Client: The target is the MAM domain of rabbit zonadhesin. The site mixes acidic and basic side chains with hydrophobic patches, across strands and loops. How does a nanobody cover the greasy parts without stranding a charge?

The target sequence is: PQCVFEDAAHPFCDWLQASEDGGRWAWTDKDMLAQERSLMRESPHTGHHYIYLEADKFSRPGQSVRLVSRPFCAPGDVCVEFSYHMYGLGEGTTLQFLLGSPAGSTPVSLWNRVGSQSPDWLNASVTIPSGHQQPMQLVFEAIRGSNTAFVVAMSFILINHGTCHV

The starting nanobody is: QVQLVETGGGLVQPGGSLRLSCTASGFTVSNNTMNWVRQAPGKGLEWLSSILDNIDITLYADSVKGRFTISRDNAKNTLYLQMNSLQPDDTAVYFCAKRNFLLLGPDSEYWGQGTQVTVSS

Backbone model:
Amino acid sequence: PQCVFEDAAHPFCDWLQASEDGGRWAWTDKDMLAQERSLMRESPHTGHHYIYLEADKFSRPGQSVRLVSRPFCAPGDVCVEFSYHMYGLGEGTTLQFLLGSPAGSTPVSLWNRVGSQSPDWLNASVTIPSGHQQPMQLVFEAIRGSNTAFVVAMSFILINHGTCHV
Amino acid sequence: QVQLVETGGGLVQPGGSLRLSCTASGFTVSNNTMNWVRQAPGKGLEWLSSILDNIDITLYADSVKGRFTISRDNAKNTLYLQMNSLQPDDTAVYFCAKRNFLLLGPDSEYWGQGTQVTVSS
């Protein structure tokens, strides 16, 4: 279920969105966003597009949007790699990576970052250990913090077999 | 079965303090995003504060920031709202709410019955 967010016909590939209120992940070209409302200080290191949180469409702090993969099974460990950008003034703004299932139980948080991280884009990698007997779903959740003057963005999600390289 | 029971409301003079409690059953407070919401007479619901699941990040509405503090006690499975510097416009029924995590589709919340807070001189 990899996605690099570069296909204008399917900007989120086959990932689905679920959101509270009017907030959502939005897709954009680097050049279009930079002109008017971008808090972005640095472009992604690869590609021409990224997705970002439309935080101003939420009515209150703490509301979130999820980007959810299709269900899939993996017989062994899986490495999930992604690029993210979190920068600004919003206290409590959160990006989470969670493991869910089609059964609808509460997803398990595998990775999170809260608040401003860097004026530059960062990479993360997370190993999902083998042993799951049922299909899993990957979830990236962005949570609006106290102030919408904050960028939360992602430029790719890559999925490979095996453990992540350190 | 999910249940939430708010207690600790009452009559208080302006400038006073109250601590509200929300005792939960049927789920673990520490593993869920929890909210405090109020409804003043004749008004709609106003979100006040959240504490996020498993990461203890707290968020506040501008109207209460600096005066109210959300917290939880995992051993008692209880959510708290410490309210200081209360004013007459804080008069409302206060509810705690549990966020219902749905992977696809809109979130919903489970609510308590509420506890009345009245601030008057």
């Amino acid at each position: 279920p990899q996605c690099v967010f570069e296909d204008a016909a399917h900007p989120f590939c086959d990932w689905l969105q679920a959101s509270e209120d009017g907030g959502r992940w939005a897709w954009t070209d680097k050049d279009m966003l930079a002109q008017e409302r971008s808090l972005m200080r640095e472009s992604p290191h690869t590609g021409h597009h990224y997705i970002y949180l439309e935080a101003d469409k939420f009515s209150r702090p703490g509301q979130s949007v999820r980007l959810v993969s299709r269900p899939f099974c993996a017989p062994g460990d899986v490495c999930v790699e992604f690029s993210y950008h979190m920068y600004g003034l919003g206290e409590g703004t959160t990006l989470q990576f969670l493991l869910g299932s089609p059964a609808g139980s509460t997803p398990v948080s595998l990775w999170n970052r809260v608040g401003s991280q860097s004026p530059d884009w960062l990479n993360a990698s997370v190993t999902i250990p083998s042993g799951h007997q049922q299909p899993m779903q990957l979830v990236f959740e962005a949570i609006r913090g106290s102030n919408t003057a904050f960028v939360v963005a992602m430029s790719f999600i890559l999925i490979n077999h095996g453990t992540c390289h350190v | 079965q999910v249940q939430l029971v708010e207690t600790g409301g009452g009559l208080v003079q302006p400038g006073g303090s109250l601590r509200l409690s929300c005792t939960a059953s049927g789920f673990t407070v520490s593993n869920n995003t929890m909210n405090w919401v109020r409804q003043a007479p004749g008004k709609g619901l106003e979100w006040l504060s959240s504490i996020l699941d498993n990461i203890d990040i707290t968020l506040y509405a501008d109207s209460v920031k600096g005066r109210f503090t959300i917290s939880r006690d995992n051993a008692k499975n209880t959510l708290y709202l410490q309210m200081n510097s209360l004013q007459p416009d804080d008069t409302a029924v206060y509810f705690c709410a549990k966020r219902n995590f749905l992977l696809l589709g809109p979130d919903s919340e489970y609510w308590g019955q509420g506890t009345q807070v009245t601030v008057s001189s």

Consultant: A ranked series of variants lets us examine that, comparing each design with the current lead. All structures here are modelled, and every effect on binding is a computational judgment of the predicted interface, not a measurement.

Client: Take Phe101Leu with Asp107Lys, in the binder's CDR3. Phe101 rests on the target's Arg66 and Pro107, while Asp107 forms a salt bridge with Arg66 and lies against the like-charged Glu20.

Consultant: The pair scores below the start, and no reliable binding pose emerges. Lysine might suit the target's Glu20 but would probably repel Arg66, and leucine offers less surface than the ring. Either mutation could be responsible.

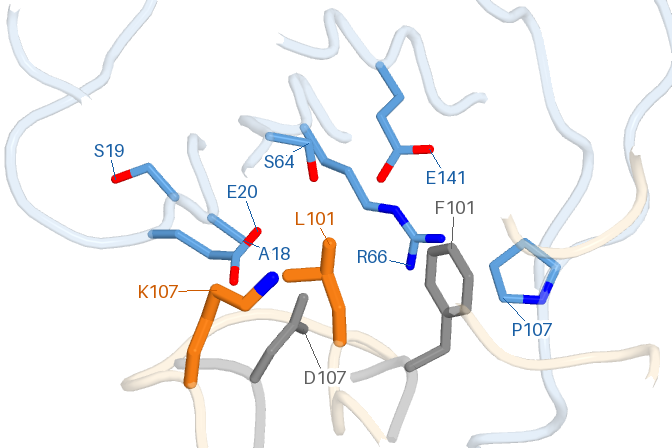
Phe101Leu and Asp107Lys near Glu20, Arg66 and Pro107, with old side chains gray, new ones orange and target residues blue. The close-ups each come from a single predicted structure, whose polar contacts are dashed; only those that persist from model to model count as bonds in the text.

Client: What about Leu104Val? That CDR3 leucine touches the target's Leu16.

Consultant: Computed binding is essentially unchanged, so the start remains the current lead. Valine still reaches Leu16, while the binder's Leu103 picks up the target's Ser101 and Gln137, and its Asp107 meets the target's Ser19. A smaller hydrophobic residue seems tolerated here.

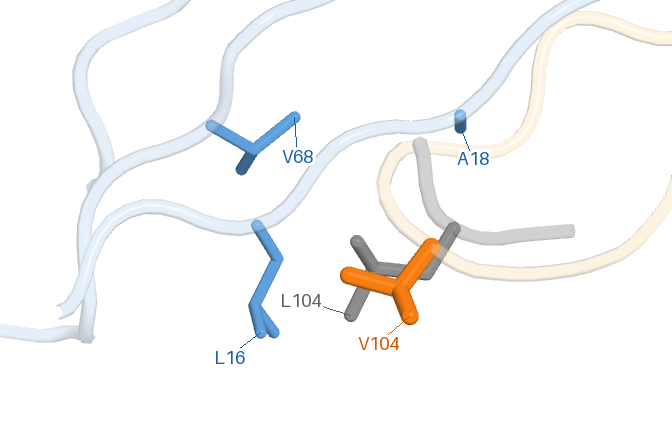
Leu104Val beside the target's Leu16, Ala18 and Val68.

Client: And Ile57Val, in CDR2, where isoleucine leans on the target's Val114?

Consultant: This design scores far above the start and becomes the current lead. Valine keeps Val114 and adds the target's Gly92. Being one carbon smaller may let it settle closer to that glycine's loop.

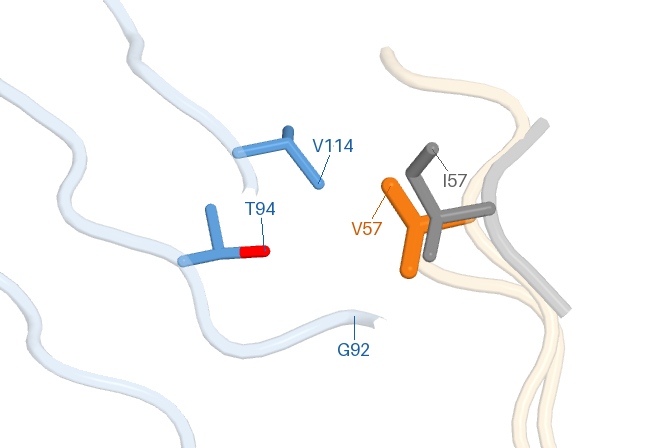
Ile57Val with the target's Gly92, Thr94 and Val114.

Client: With Val57 in place, how do Leu52Arg and Leu103Phe fare? Leu52 in CDR2 sits on the target's Ile143, and Leu103 in CDR3 on its Gln137.

Consultant: Computed binding goes down sharply, and the nanobody cannot be placed with confidence. Arginine would bring a charge to a hydrophobic contact, and phenylalanine may be too bulky, but their effects cannot be separated.

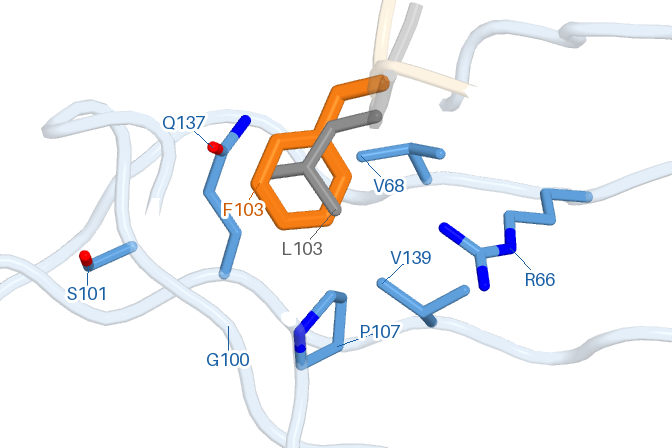
Leu103Phe among the target's Val68, Pro107, Gln137 and Val139.

Client: Suppose those same leucines, facing the target's Ile143 and Gln137, undergo Leu52His and Leu103Trp.

Consultant: That design is predicted to bind much more weakly, again without a dependable pose. Rigid rings, one polar and one very large, may fit poorly where aliphatic side chains sat.

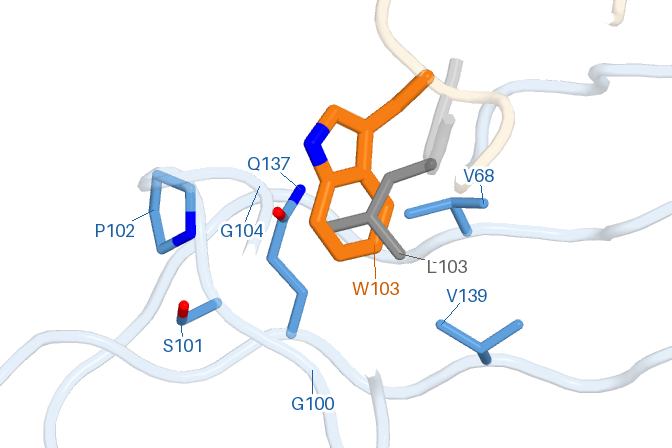
Leu103Trp, from the design with Leu52His, near the target's Val68, Ser101 and Gln137.

Client: What does Leu103Trp do alone, replacing only the leucine on the target's Gln137?

Consultant: It underperforms in silico, though less severely, which suggests that Leu52His added harm of its own. Tryptophan spreads over the target's Val68, Gly100, Ser101, Pro107, Gln137 and Val139, but the binder's Leu104 loses Val68. A big side chain can apparently gather contacts while unseating its neighbour.

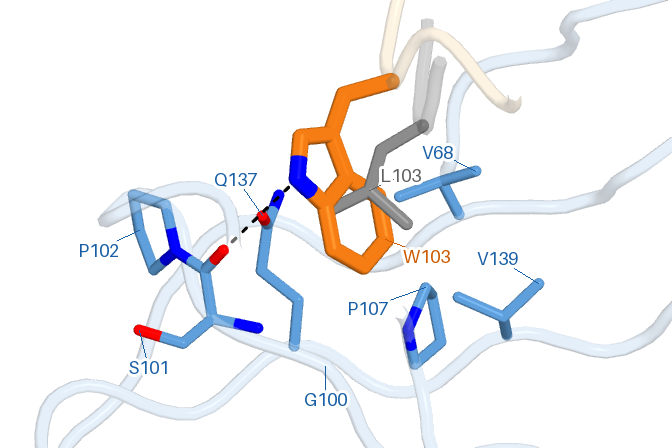
Leu103Trp alone, with the target's Val68, Pro107, Gln137 and Val139.

Client: Consider Asn31Arg with Phe101Ala. Asn31 in CDR1 only grazes the target's Thr106, and Phe101 covers its Arg66 and Pro107.

Consultant: Together they are predicted to diminish binding greatly, leaving no trustworthy pose. Stripping away the ring plausibly removes important packing, although the added arginine could also contribute.

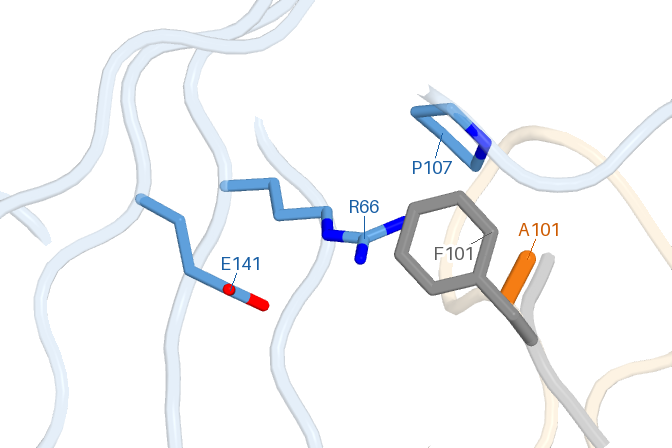
Phe101Ala by the target's Arg66, Pro107 and Glu141.

Client: How about Val57Thr and Leu102Tyr? Val57 contacts the target's Gly92 and Val114, and the backbone of Leu102 hydrogen-bonds to its Arg66.

Consultant: This scores far below the current lead. Thr57 only brushes its partners, Tyr102 hardly reaches the target's Ala18 and Arg66, and the binder's Leu59 comes off the target's Gly145. Threonine resembles valine in shape, so its hydroxyl may be unwelcome, or tyrosine may shift CDR3.

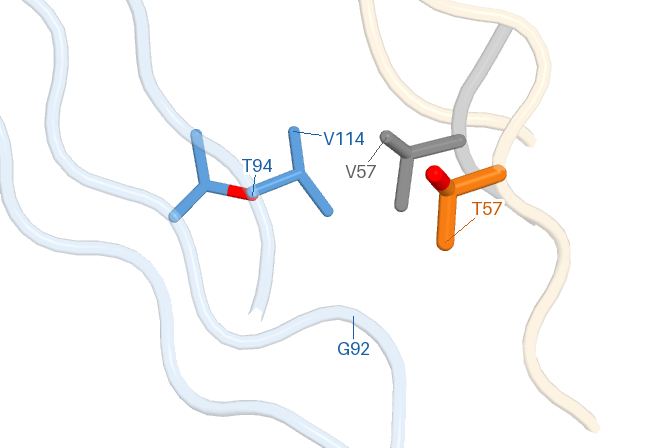
Val57Thr facing the target's Gly92, Thr94 and Val114.

Client: And Asp56Gly with Leu102Lys? Asp56 in CDR2 has no stable partner, while Leu102 has that backbone bond to the target's Arg66.

Consultant: Computed binding goes up, and both mutations join the current lead. Gly56 has no stable partner either, and Lys102 keeps the backbone bond. The binder's Ile55 gains the target's Gln96, while its Arg99 loses a hydrogen bond to the target's Ser64. These contacts do not clearly explain the gain; a more flexible CDR2 or the altered charge might.

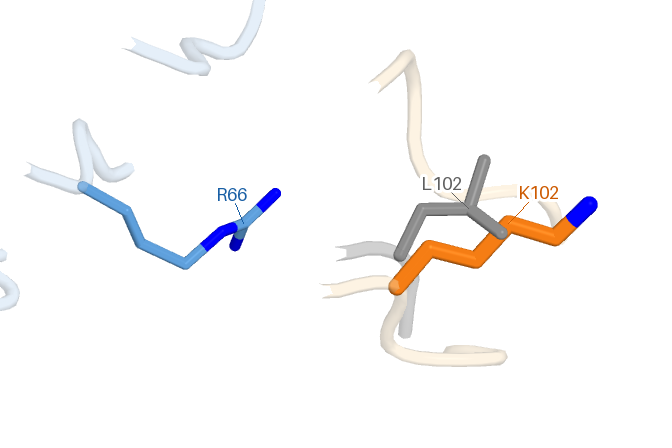
Leu102Lys next to the target's Arg66.

Client: What happens with Glu109Tyr, at a CDR3 position making no consistent target contact?

Consultant: It scores level with the current lead and is not carried forward. Tyrosine adds a hydrogen bond to the target's Glu20, but such a bond may merely replace one to water.

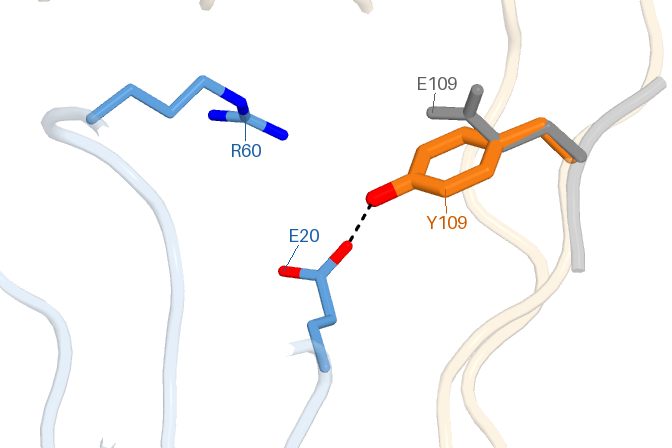
Glu109Tyr near the target's Glu20 and Arg60.

Client: What of Val57Ile, restoring the starting residue where valine touches the target's Gly92 and Val114?

Consultant: The reversal is predicted to bind more weakly. Isoleucine holds Val114 but loses Gly92, mirroring the earlier comparison and supporting the idea that valine's size fits better.

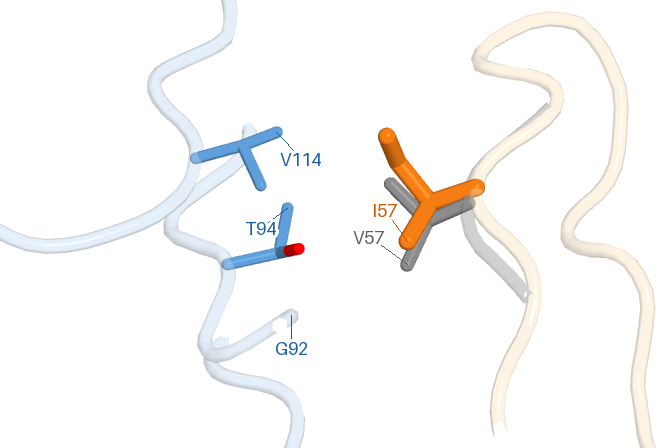
Val57Ile against the target's Gly92, Thr94 and Val114.

Client: Take Asn54Leu and Phe101Tyr. Asn54 in CDR2 skims the target's Gln96 and Ser109, and Phe101 now lies on its Arg66, Leu98 and Pro107.

Consultant: The design underperforms in silico. Leu54 finds no lasting contact, and Tyr101 keeps Arg66 and Pro107 but loses Leu98, though the binder's Ile55 gains the target's Thr94. The hydroxyl may suit that hydrophobic patch poorly, but the mutation at 54 could matter too.

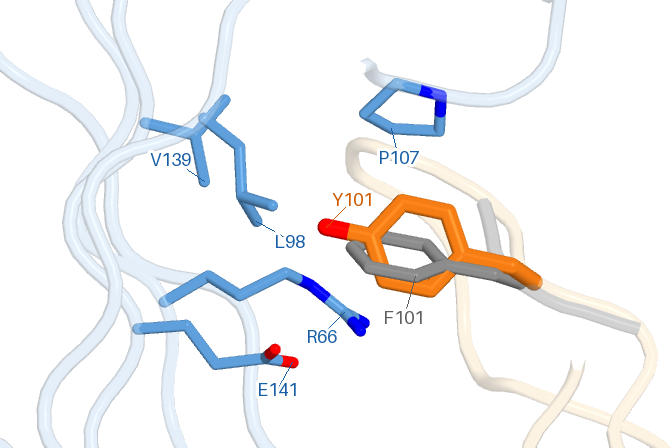
Phe101Tyr with the target's Arg66, Leu98 and Pro107.

Client: And Leu103Gly, removing the side chain that meets the target's Gln137?

Consultant: Computed binding goes down. Glycine makes no steady contact, and the binder's Phe101 and Lys102 lose, respectively, the target's Pro107 and the bond to its Arg66. The target's Glu20 pairs with the binder's Arg99 and is no longer close to its Asp107, while the binder's Asp53 nears the target's like-charged Glu141. Leucine probably helps brace CDR3.

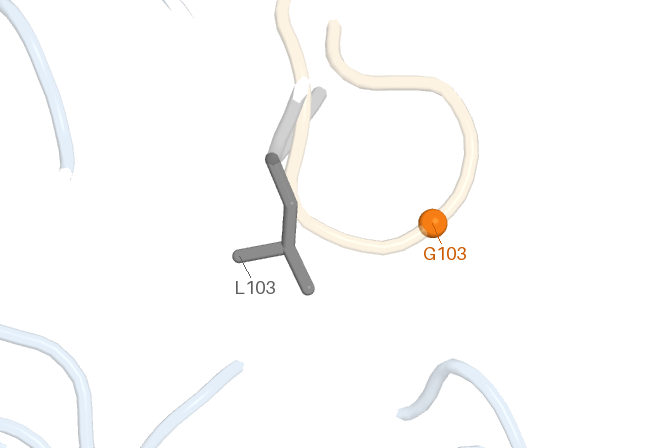
Leu103Gly, with the old binder laid onto the new pose and no target residue close enough to draw.

Client: What about Asn35Arg with Arg99Lys? Asn35 in CDR1 lightly touches the target's Arg60. Arg99 in CDR3 forms a salt bridge with the target's Glu141, close to its Arg66.

Consultant: This scores below the current lead. Both new residues form salt bridges with the target's Glu20, and Lys99 also bridges to Glu141 and hydrogen-bonds to the target's Ser64. However, Arg35 sits near Arg60, Lys99 remains near Arg66, and the binder's Asp53 approaches Glu141. Repulsion may outweigh the added pairing.

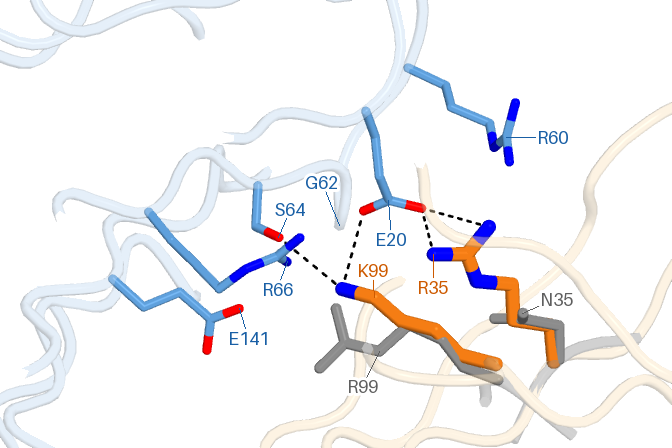
Arg99Lys and Asn35Arg amid the target's Glu20, Arg60, Arg66 and Glu141.

Client: How do Asn54Tyr and Leu103Gln do? Asn54 just reaches the target's Gln96 and Ser109, and Leu103 rests on its Gln137.

Consultant: They are predicted to diminish binding substantially. Tyr54 lies on Ser109 and hydrogen-bonds to the backbone of the target's Pro107, but Gln103 has no stable contact, and the binder's Asp53 again nears the target's Glu141. Losing leucine's packing is a plausible cause, though tyrosine may share the blame.

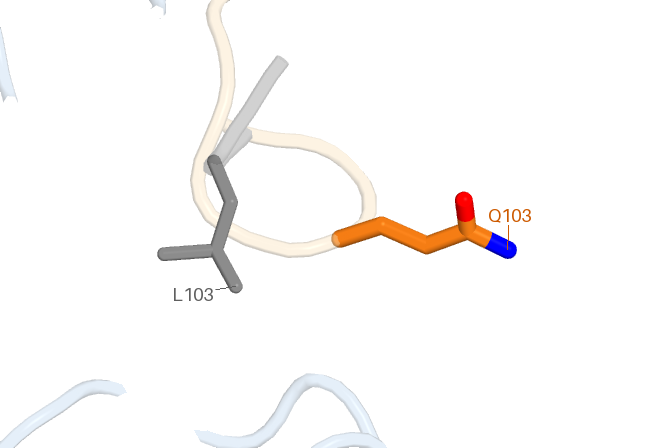
Leu103Gln, with the old binder overlaid on the new pose and no target residue near enough to show.

Client: Consider Ser50Glu and Phe101Asp. Ser50 in CDR2 grazes the target's Arg60, while Phe101 covers its Arg66, Leu98 and Pro107.

Consultant: Computed binding drops steeply, and no convincing pose remains. Acids near arginines look attractive, but the target's Glu20 and Glu141 are also in this region, and aspartate cannot supply a ring's hydrophobic surface. Either mutation may be costly.

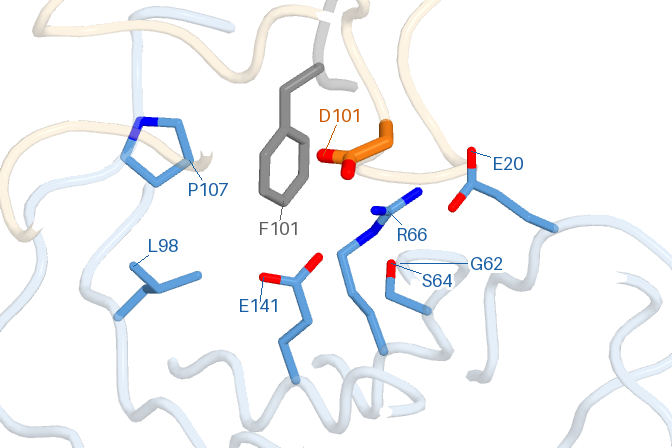
Phe101Asp, laid onto the earlier design's pose, near the target's Arg66, Leu98, Pro107 and Glu141.

Client: And Asp53Gly with Ile55Thr, in CDR2? Asp53 has marginal contact with the target's Gln96, and Ile55 sits against its Gln96 and Asn112.

Consultant: The pair is predicted to boost binding and becomes the current lead. Gly53 has no steady contact, Thr55 touches the target's Asn112 and Val114, and the binder's Asn54 settles onto the target's Ser109. Removing an acid that approached the target's Glu141 in several variants may help, as may threonine's smaller size, but neither is isolated.

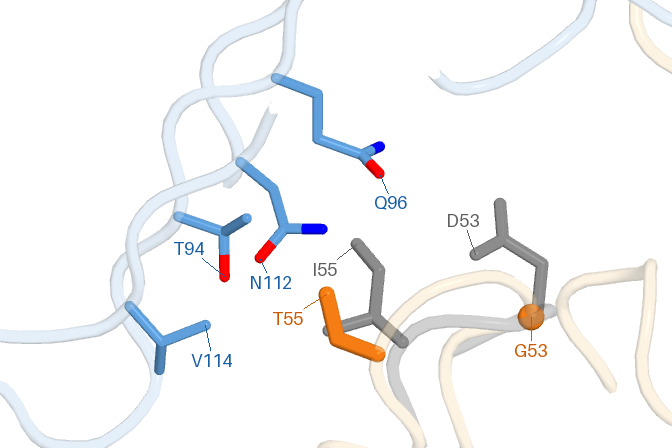
Ile55Thr and Asp53Gly by the target's Thr94, Gln96, Asn112 and Val114.

Client: Which design ranks highest overall?

Consultant: That one, carrying Asp53Gly, Ile55Thr, Asp56Gly, Ile57Val and Leu102Lys. It is predicted to bind much more tightly than the start, with a confidently modelled interface.

Its sequence is: QVQLVETGGGLVQPGGSLRLSCTASGFTVSNNTMNWVRQAPGKGLEWLSSILGNTGVTLYADSVKGRFTISRDNAKNTLYLQMNSLQPDDTAVYFCAKRNFKLLGPDSEYWGQGTQVTVSS

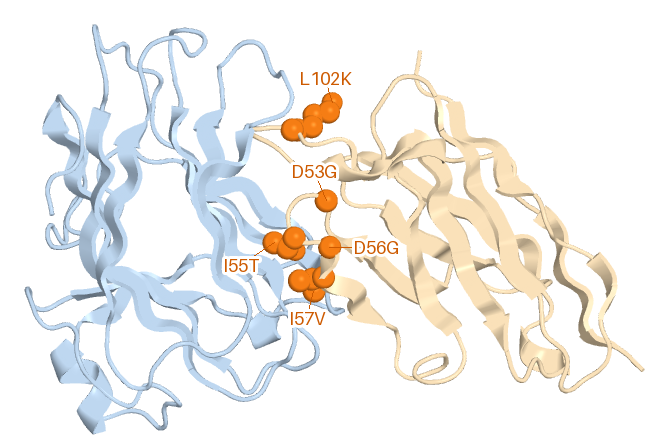
The whole final complex, target pale blue and binder pale orange, with side chains that differ from the start as orange spheres.

Client: So what does this target want from a binder?

Consultant: The predictions favor closely fitted hydrophobic side chains. In CDR2, that means valine at 57 against the target's Gly92 and Val114, and probably leucine at 52 on its Ile143. In CDR3, they favor leucine at 103 on the target's Val68 and Gln137, leucine or valine at 104 on its Leu16, and probably phenylalanine at 101 over its Arg66, Leu98 and Pro107. The binder's Trp47 and Leu59, never varied, both cover the target's Pro61.

Around that packing, the binder's Arg99 pairs with the target's Glu20, while its Asp107 and the backbone of Lys102 hold the target's Arg66. Glycines at binder positions 53 and 56, threonine at 55 and lysine at 102 are favored, though only as parts of paired mutations.

The predictions argue against enlarging 57 and against either tryptophan or glycine at 103. Designs that put polar or charged groups at 52, 57, 101 or 103 also score lower, always alongside a second mutation. On this mixed surface, an extra hydrogen bond or salt bridge does not guarantee better computed binding, particularly when a like charge sits next door.